# Substitutions in a minibinder against viral co-chaperonin GroES

The target is a viral co-chaperonin GroES: MEMTPYGDYLLLKEREKAEKTKSGIIITNGIDGDYVYADVEATGPGLYTTTGTKIPMTVEAGDVVLLHTSMTGDQKRVKLEDTEYLLVRESEIVMLSKSSK

The starting binder: SEEEMKEMRANAMYYTRLFAHRVQEFLREVEMLRMGGMLSPKLRRRKLKMIKDYKDKLKFRLKLLKQLKAKKEVIRMVKRKIRMLDEMERKLKN

Co-folded model of the target and the binder:
Amino acid sequence: MEMTPYGDYLLLKEREKAEKTKSGIIITNGIDGDYVYADVEATGPGLYTTTGTKIPMTVEAGDVVLLHTSMTGDQKRVKLEDTEYLLVRESEIVMLSKSSK
Amino acid sequence: SEEEMKEMRANAMYYTRLFAHRVQEFLREVEMLRMGGMLSPKLRRRKLKMIKDYKDKLKFRLKLLKQLKAKKEVIRMVKRKIRMLDEMERKLKN
């Protein structure tokens, strides 16, 4: 069964510390150790305002995101078929690296 | 590259504004609970931990925004949110 996030949530796969994205990497000098990279596996549809206006997602599957390390705690983790993911809201990401087109 | 830097700057400012809105909603919630006498000792401790967490995240974002040379208005907004969290923390430790 395929599960997708609800609302403005993101299903993320945390990258290993030793992994780096290729060139075009997010600036890390001076902020090392307080962040992680994660791959976006899926996104929710977004939110609606109280007047019914849609707040669309700006993050897409395939993107790479930067998160503060506080978002990697046990309460943010979900295990699906022996794979551990992070489930966080879009507002929790710090920066986004779009996949090359 | 300069194009990549512009994109990162705009990107960081956008998500910081989203996060700041969430912090504002949190502060509103805590104030309502406090004024209503609904902050049990256990709930108060939880909110204090959340305040510390929000401050850490905002301070991290502040460092990144300065490194990216983000607009001064966004930097000021983040600093204001940190001050508001400090004030709420003081109220809860009272």

Every structure and every change in binding described here comes from computation, not from measurement.

## 1. Tyr15 to Gln

Problem: In the starting binder, our baseline, Tyr15 on helix 1 hydrogen-bonds to target Thr58 and rests against Val59, Glu90, Ile93 and Leu96. Can we substitute Gln without losing predicted binding?

Solution: No, binding is expected to drop, and Tyr15 stays. The variant cannot be placed reliably on the target. Gln can hydrogen-bond too, but probably cannot replace the ring's broad packing surface.

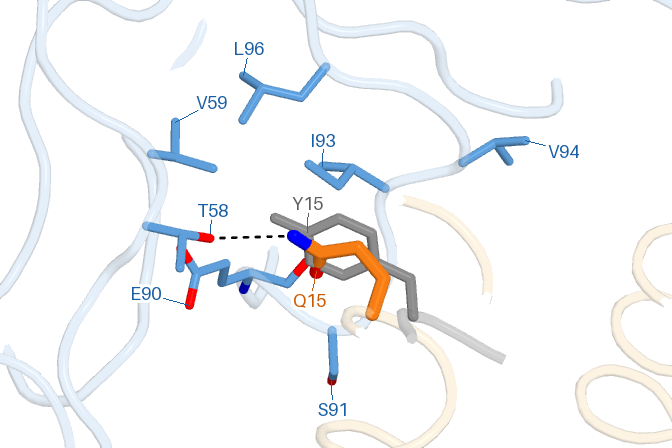
Tyr15 to Gln, with the old side chain gray, the new one orange, and target residues including Thr58, Val59 and Ile93 blue. These views use one predicted model apiece and draw its polar contacts as dashes; the text goes by what most predictions agree on, which may be fewer bonds.

## 2. Asn11 to Ser, Arg22 to Gln, Gln67 to Ile

Problem: Binder Asn11 touches target Met95 and Leu96, hydrogen-bonding to the latter's backbone. Binder Arg22 hydrogen-bonds to target Ser91 and forms a salt bridge with Glu92, close to Arg89. On helix 2, Gln67 grazes target Ile27 and Ile31. Where does this variant stand relative to the baseline?

Solution: Far ahead in predicted binding, so it becomes the baseline. Binder Ser11 and Gln22 keep the hydrogen bonds and Ile67 packs against target Ile31, although binder positions 22 and 57 lose their salt bridges. Less repulsion from target Arg89 and better hydrophobic contact may both help, but their effects cannot be separated.

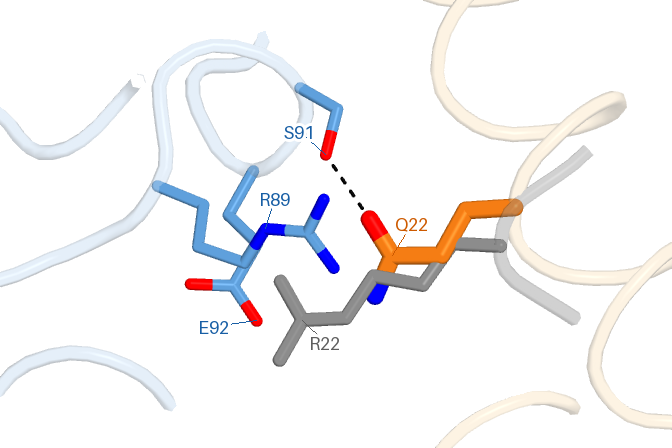
Arg22 to Gln beside target Arg89, Ser91 and Glu92.

## 3. Leu64 to Met

Problem: Leu64, on binder helix 2, touches target Ile27. Would Met be a step backward?

Solution: Yes, predicted binding worsens, and Leu64 stays. Met reaches target Val94 and Met95 as well as Ile27, so the contacts do not explain the loss. Ordering a more flexible side chain may cost more than it returns.

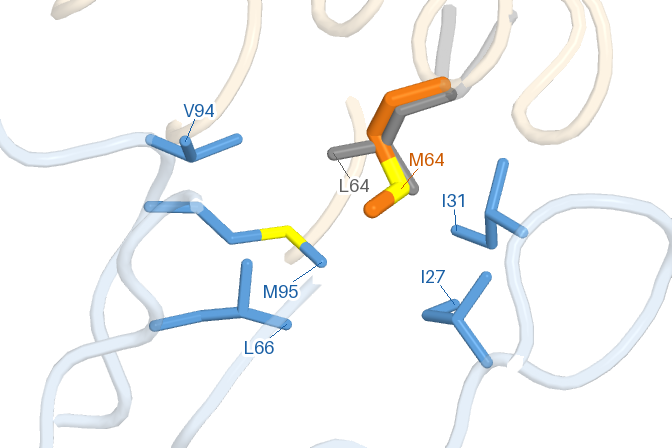
Leu64 to Met among target Ile27, Ile31, Leu66, Val94 and Met95.

## 4. Leu18 to Tyr

Problem: Leu18, on binder helix 1, rests on target Ser91. Does Tyr make the modelled association less stable?

Solution: Yes, it is predicted to be less stable, so we keep Leu18. Tyr touches target Glu90 as well as Ser91. The added contact does not account for the result, though a bulky ring might crowd this polar patch or shield the carboxylate from water.

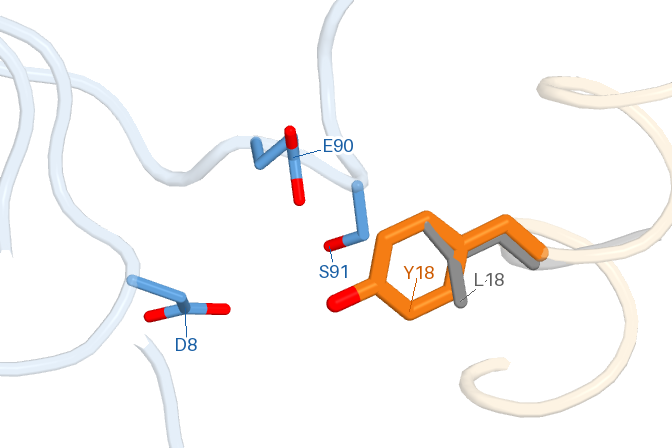
Leu18 to Tyr near target Asp8, Glu90 and Ser91.

## 5. Met8 to Leu, Ala12 to Leu, Tyr14 to His

Problem: Along binder helix 1, Met8 contacts target Ile25 and Met95, Ala12 meets target Met95, and Tyr14 leans on target Thr58. What do these substitutions do to predicted binding?

Solution: They are predicted to impair it, and the baseline stands. Binder Leu12 gains target Val94, but Leu8 loses target Met95 and His14 only brushes target Thr58. The lost packing plausibly outweighs the gains, though no single substitution can be blamed.

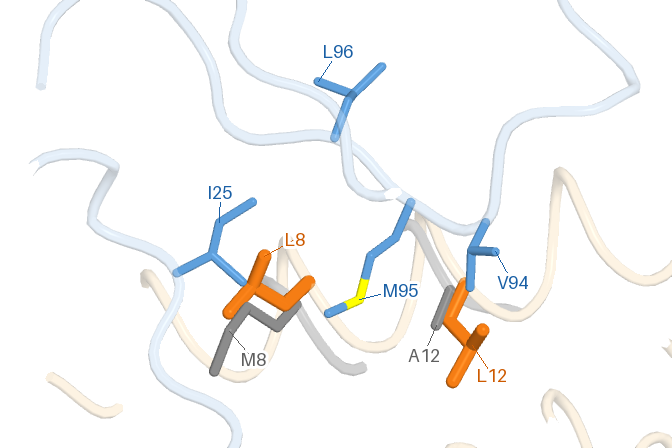
Met8 to Leu and Ala12 to Leu, with target Ile25, Val94, Met95 and Leu96.

## 6. Lys63 to Ile

Problem: Lys63, on binder helix 2, lies against target Ile31. Can we order the Ile variant without expecting to lose binding?

Solution: No, computed binding drops, and Lys63 stays. Ile still touches target Ile31, but binder Ile67 loses that contact and binder Met8 loses target Ile25. The branched side chain may shift how the helices sit.

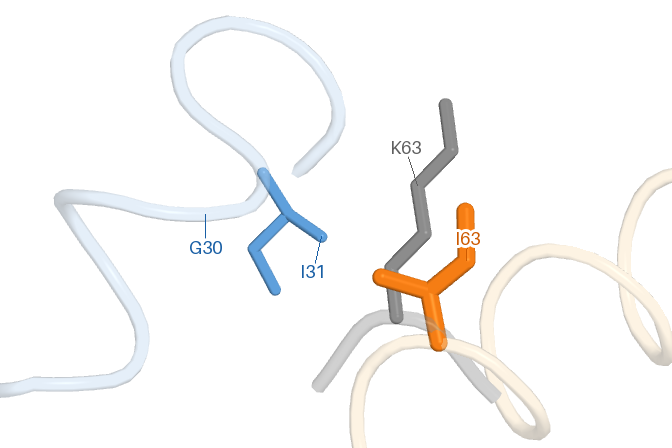
Lys63 to Ile beside target Gly30 and Ile31.

## 7. Tyr15 to Leu, Arg61 to Ile, Ile67 to Tyr

Problem: Binder Tyr15 hydrogen-bonds to target Thr58 and contacts Val59, Glu90 and Ile93. On binder helix 2, Arg61 hydrogen-bonds to the target backbone at Ser91 and Ile93, and Ile67 meets target Ile31. Where does this variant rank against the baseline?

Solution: Far behind in predicted binding, so it is set aside. No dependable complex emerges. Leu and Ile cannot make the side-chain hydrogen bonds they replace, which is a plausible cost, and the bulk of binder Tyr67 may add to it.

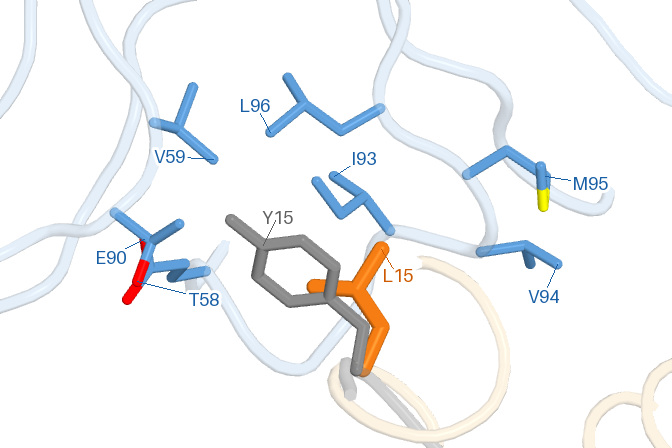
Tyr15 to Leu, with target residues including Thr58, Val59, Glu90 and Ile93.

## 8. Met8 to Trp, Phe60 to Arg, Arg61 to Trp

Problem: Binder Met8 touches target Ile25 and Met95. Phe60, on helix 2, nestles among target Ile31, Asp34, Tyr35, Leu66, His68 and Val94, while its neighbour Arg61 bonds to the target backbone. Would these substitutions be a step backward?

Solution: Yes, predicted binding worsens greatly, and none is kept. The bound arrangement is uncertain. A charge in a largely hydrophobic pocket could be responsible, as could crowding by either Trp.

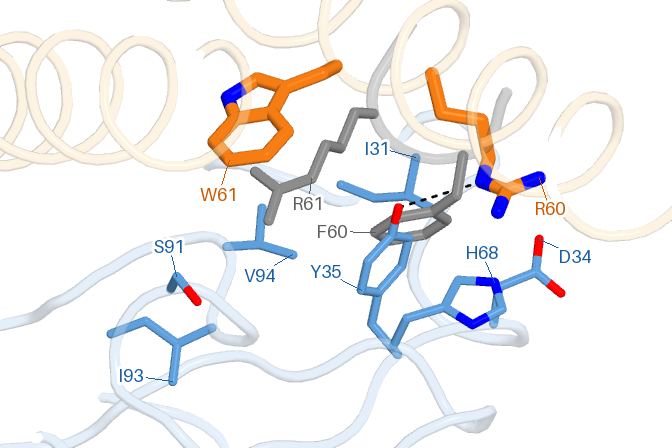
Phe60 to Arg and Arg61 to Trp, with target residues including Tyr35, His68, Ser91 and Val94.

## 9. Arg61 to Pro

Problem: Binder Arg61 donates hydrogen bonds to the backbone of target Ser91 and Ile93. Does Pro make the modelled association less stable?

Solution: No, it is predicted to be more stable, and Pro61 enters the baseline. Pro gives up those bonds and packs against target Val94. Binder Tyr15 gains target Leu96 and binder Phe19 gains target Ser91, while the early part of helix 1 loses contacts. Proline usually strains a helix, so the benefit may come from a reseating of the whole binder.

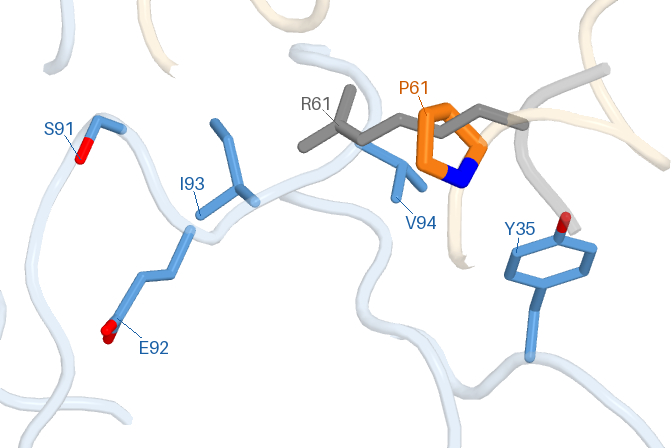
Arg61 to Pro near target Tyr35 and Ser91 through Val94.

## 10. Tyr15 to Glu, Gln22 to Arg

Problem: Binder Tyr15 hydrogen-bonds to target Thr58 and touches Glu90, Ile93 and Leu96. Binder Gln22 hydrogen-bonds to target Ser91. Can you explain what this pair does to predicted binding?

Solution: It is predicted to impair binding severely, and the baseline stands. Without a trustworthy structure we can only infer the cause: the ring is gone, and each new charge would face a like one, target Glu90 or Arg89.

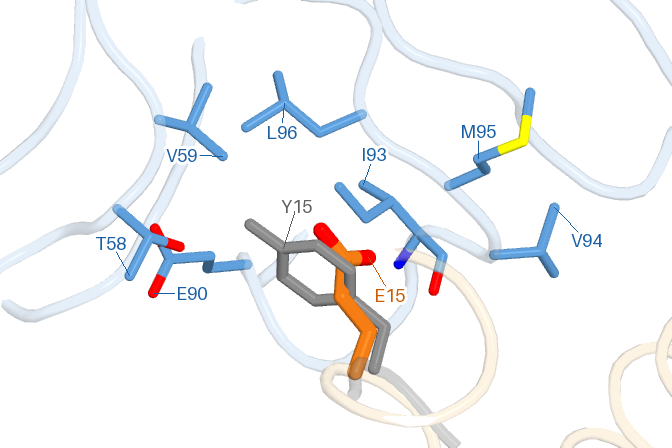
Tyr15 to Glu, overlaid on the baseline's pose, with target residues including Thr58, Glu90 and Ile93.

## 11. Ala12 to Leu, Gln22 to Arg, Lys57 to Met

Problem: Binder Ala12 skims target Val94 and Met95, and binder Gln22 bonds to target Ser91. Lys57, on helix 2, forms a salt bridge with target Glu92 near target Lys76. Can we make these substitutions without losing predicted binding?

Solution: No, binding is expected to drop sharply, and none carries forward. The variant has no convincing placement. Crowding at binder position 12, repulsion at 22 and the lost salt bridge at 57 are all candidates.

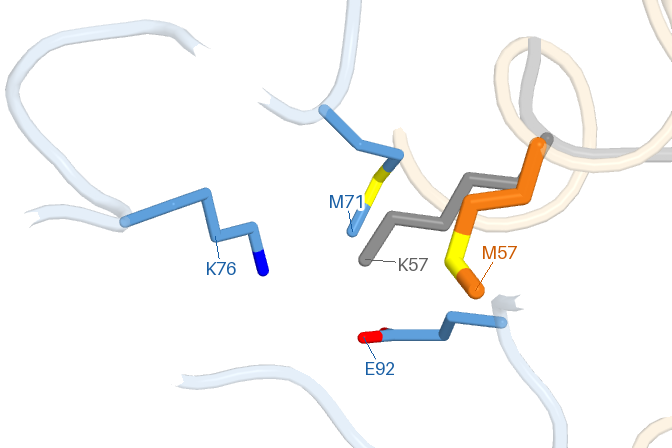
Lys57 to Met, overlaid on the baseline's pose, with target Met71, Lys76 and Glu92.

## 12. Glu4 to Asn, Leu18 to Val, Phe60 to Tyr

Problem: Binder Glu4 hardly reaches target Ile26, and binder Leu18 rests on target Ser91. Binder Phe60 contacts target His68, Ser70 and Met71, with a backbone hydrogen bond to Tyr35. Where does this variant stand against the baseline?

Solution: Far behind in computed binding, so it is dropped. Its contacts cannot be read with confidence. Val is shorter and less suited to a helix than Leu, and the Tyr hydroxyl may fit poorly, but neither idea is tested alone.

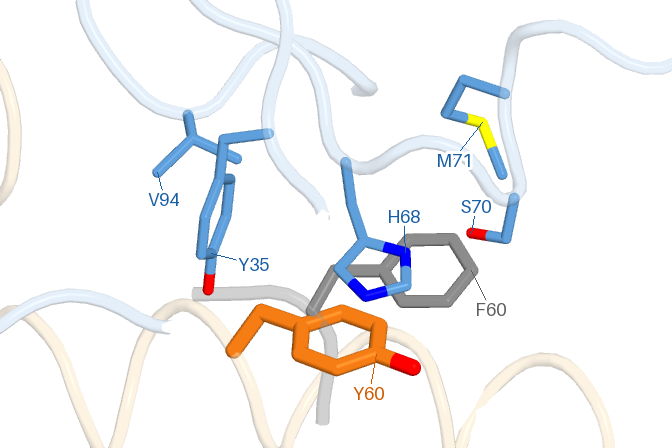
Phe60 to Tyr among target Tyr35, His68, Ser70, Met71 and Val94.

## 13. Phe60 to His, Ile67 to Val

Problem: Binder Phe60 still lies against target His68, Ser70 and Met71, and binder Ile67 against target Ile31. Would these smaller side chains be a step backward?

Solution: No, they are a predicted step forward, and both join the baseline. Binder His60 keeps the same neighbours and hydrogen-bonds to target Ser70, while Val67 still reaches target Ile31. The new polar bond may help, although Val could share the credit.

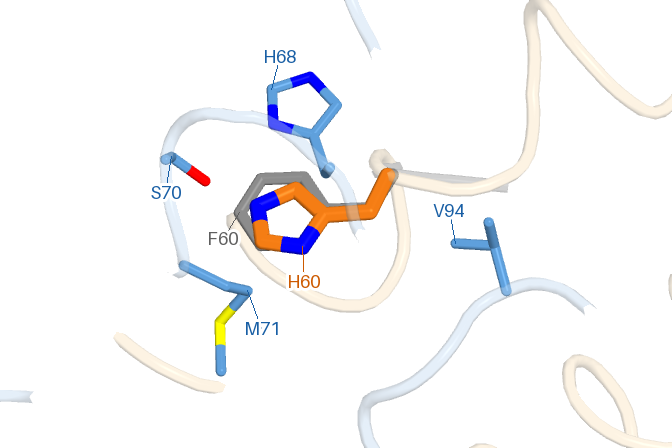
Phe60 to His beside target His68, Ser70, Met71 and Val94.

## 14. Lys57 to Ser, His60 to Phe, Pro61 to Arg

Problem: Binder Lys57 touches target Met71 and pairs with Glu92, close to Lys76. Binder His60 bonds to target Tyr35 and Ser70, and binder Pro61 rests on target Val94. Do these substitutions make the modelled association less stable?

Solution: No, predicted stability rises, and this becomes the baseline. Binder Ser57 makes little contact, Phe60 settles among target Ile31, Tyr35, Leu66, His68 and Val94, and binder Arg61 regains its backbone bonds to target Ser91 and Ile93. Removing a positive charge near target Lys76 may also help. Two earlier favorable substitutions are reversed here, which suggests that their value depends on their neighbours.

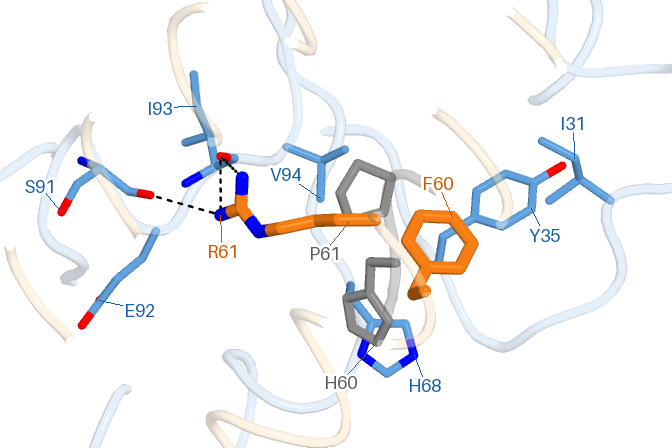
His60 to Phe and Pro61 to Arg, with the old binder overlaid on the new pose and target residues including Tyr35, His68, Ser91 and Val94.

## 15. Met8 to Asn, Gln22 to Arg, Arg61 to Met

Problem: Binder Met8 touches target Met95. Binder Gln22 lies against target Arg89 and hydrogen-bonds to Ser91 and Glu92, while binder Arg61 holds the target backbone and touches Val94. What does this variant do to predicted binding?

Solution: It impairs computed binding and is not kept. Asn8 still meets target Met95, and Met61 retains target Val94 but loses the hydrogen bonds. Arg22 forms a salt bridge with target Glu92 while pressing against target Arg89. That repulsion and the missing bonds probably outweigh the bridge.

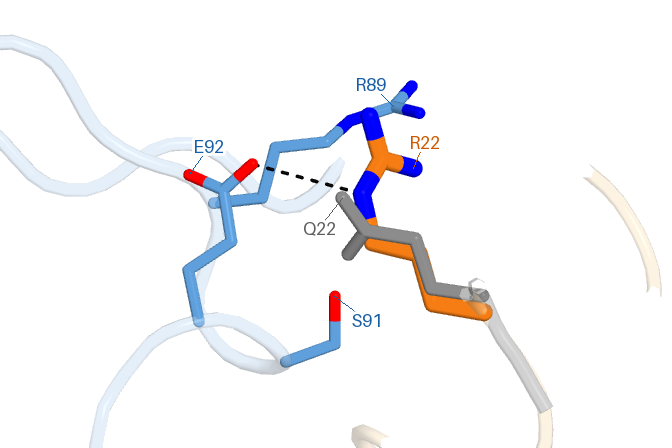
Gln22 to Arg beside target Arg89, Ser91 and Glu92.

## 16. Phe19 to Arg, Asp56 to Arg, Arg61 to Glu

Problem: Phe19, on binder helix 1, covers target Met71, Ser91 and Glu92. Binder Asp56 grazes target His68 and Ser70, and binder Arg61 bonds to the target backbone. Can we order this variant without expecting to lose binding?

Solution: No, predicted binding falls steeply, and the baseline stands. No reliable bound structure results. Losing the ring may remove useful packing, and Glu cannot donate hydrogen bonds to backbone carbonyls as Arg does.

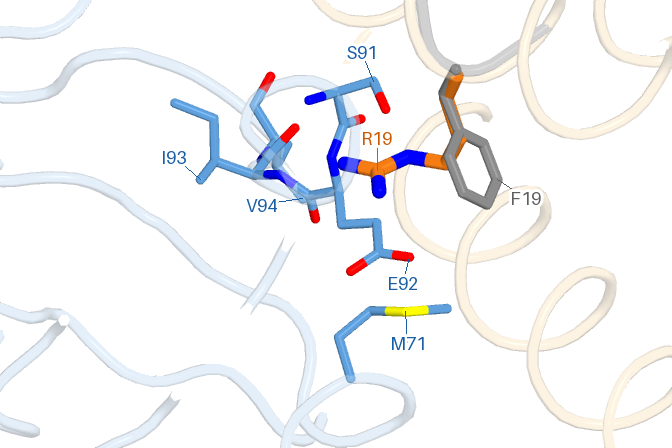
Phe19 to Arg, overlaid on the baseline's pose, with target residues including Met71, Ser91 and Glu92.

## What this target wants from a binder

The best design overall is variant 14: SEEEMKEMRASAMYYTRLFAHQVQEFLREVEMLRMGGMLSPKLRRRKLKMIKDYKDSLKFRLKLLKVLKAKKEVIRMVKRKIRMLDEMERKLKN

It differs from the start by Asn11 to Ser, Arg22 to Gln, Lys57 to Ser and Gln67 to Val. Its interface is confidently modelled, and its predicted binding is far better.

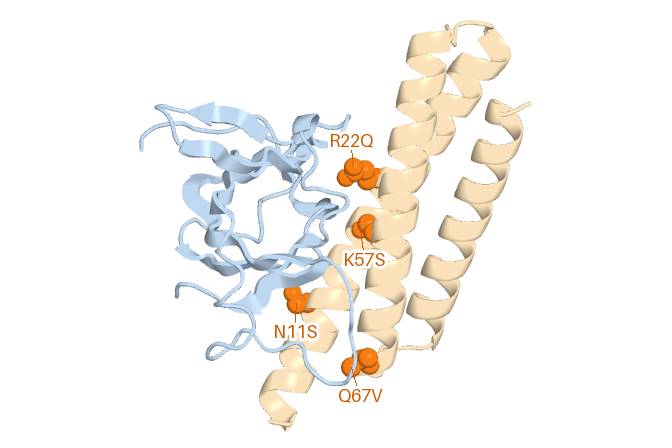
The whole final complex, with the target pale blue, the binder pale orange, and side chains that differ from the start as orange spheres.

On binder helix 1, the predictions favor Tyr15, which combines a hydrogen bond to target Thr58 with broad packing. They also favor neutral, polar Gln22 beside target Arg89 and Ser91. Binder Met8, Tyr14, Leu18 and Phe19 supply further packing, and Ser11 bonds to the backbone of target Leu96.

On binder helix 2, they favor Phe60 in the pocket around target Tyr35 and Val94, with Arg61 bonding to the target backbone and a small Ser at 57. His60 and Pro61 also do well alongside Lys57, so these positions are best judged together. Binder Leu64 and Val or Ile at 67 suit the hydrophobic side chain of target Ile31.

The predictions disfavor Gln15, Tyr18, Ile63 and Met64 in the binder, each tested alone. Every variant that replaces Tyr15, restores Arg22 or enlarges Ala12 to Leu also falls behind, though the latter two substitutions appear only in combinations. Extra contacts alone are no reason to expect a better binder.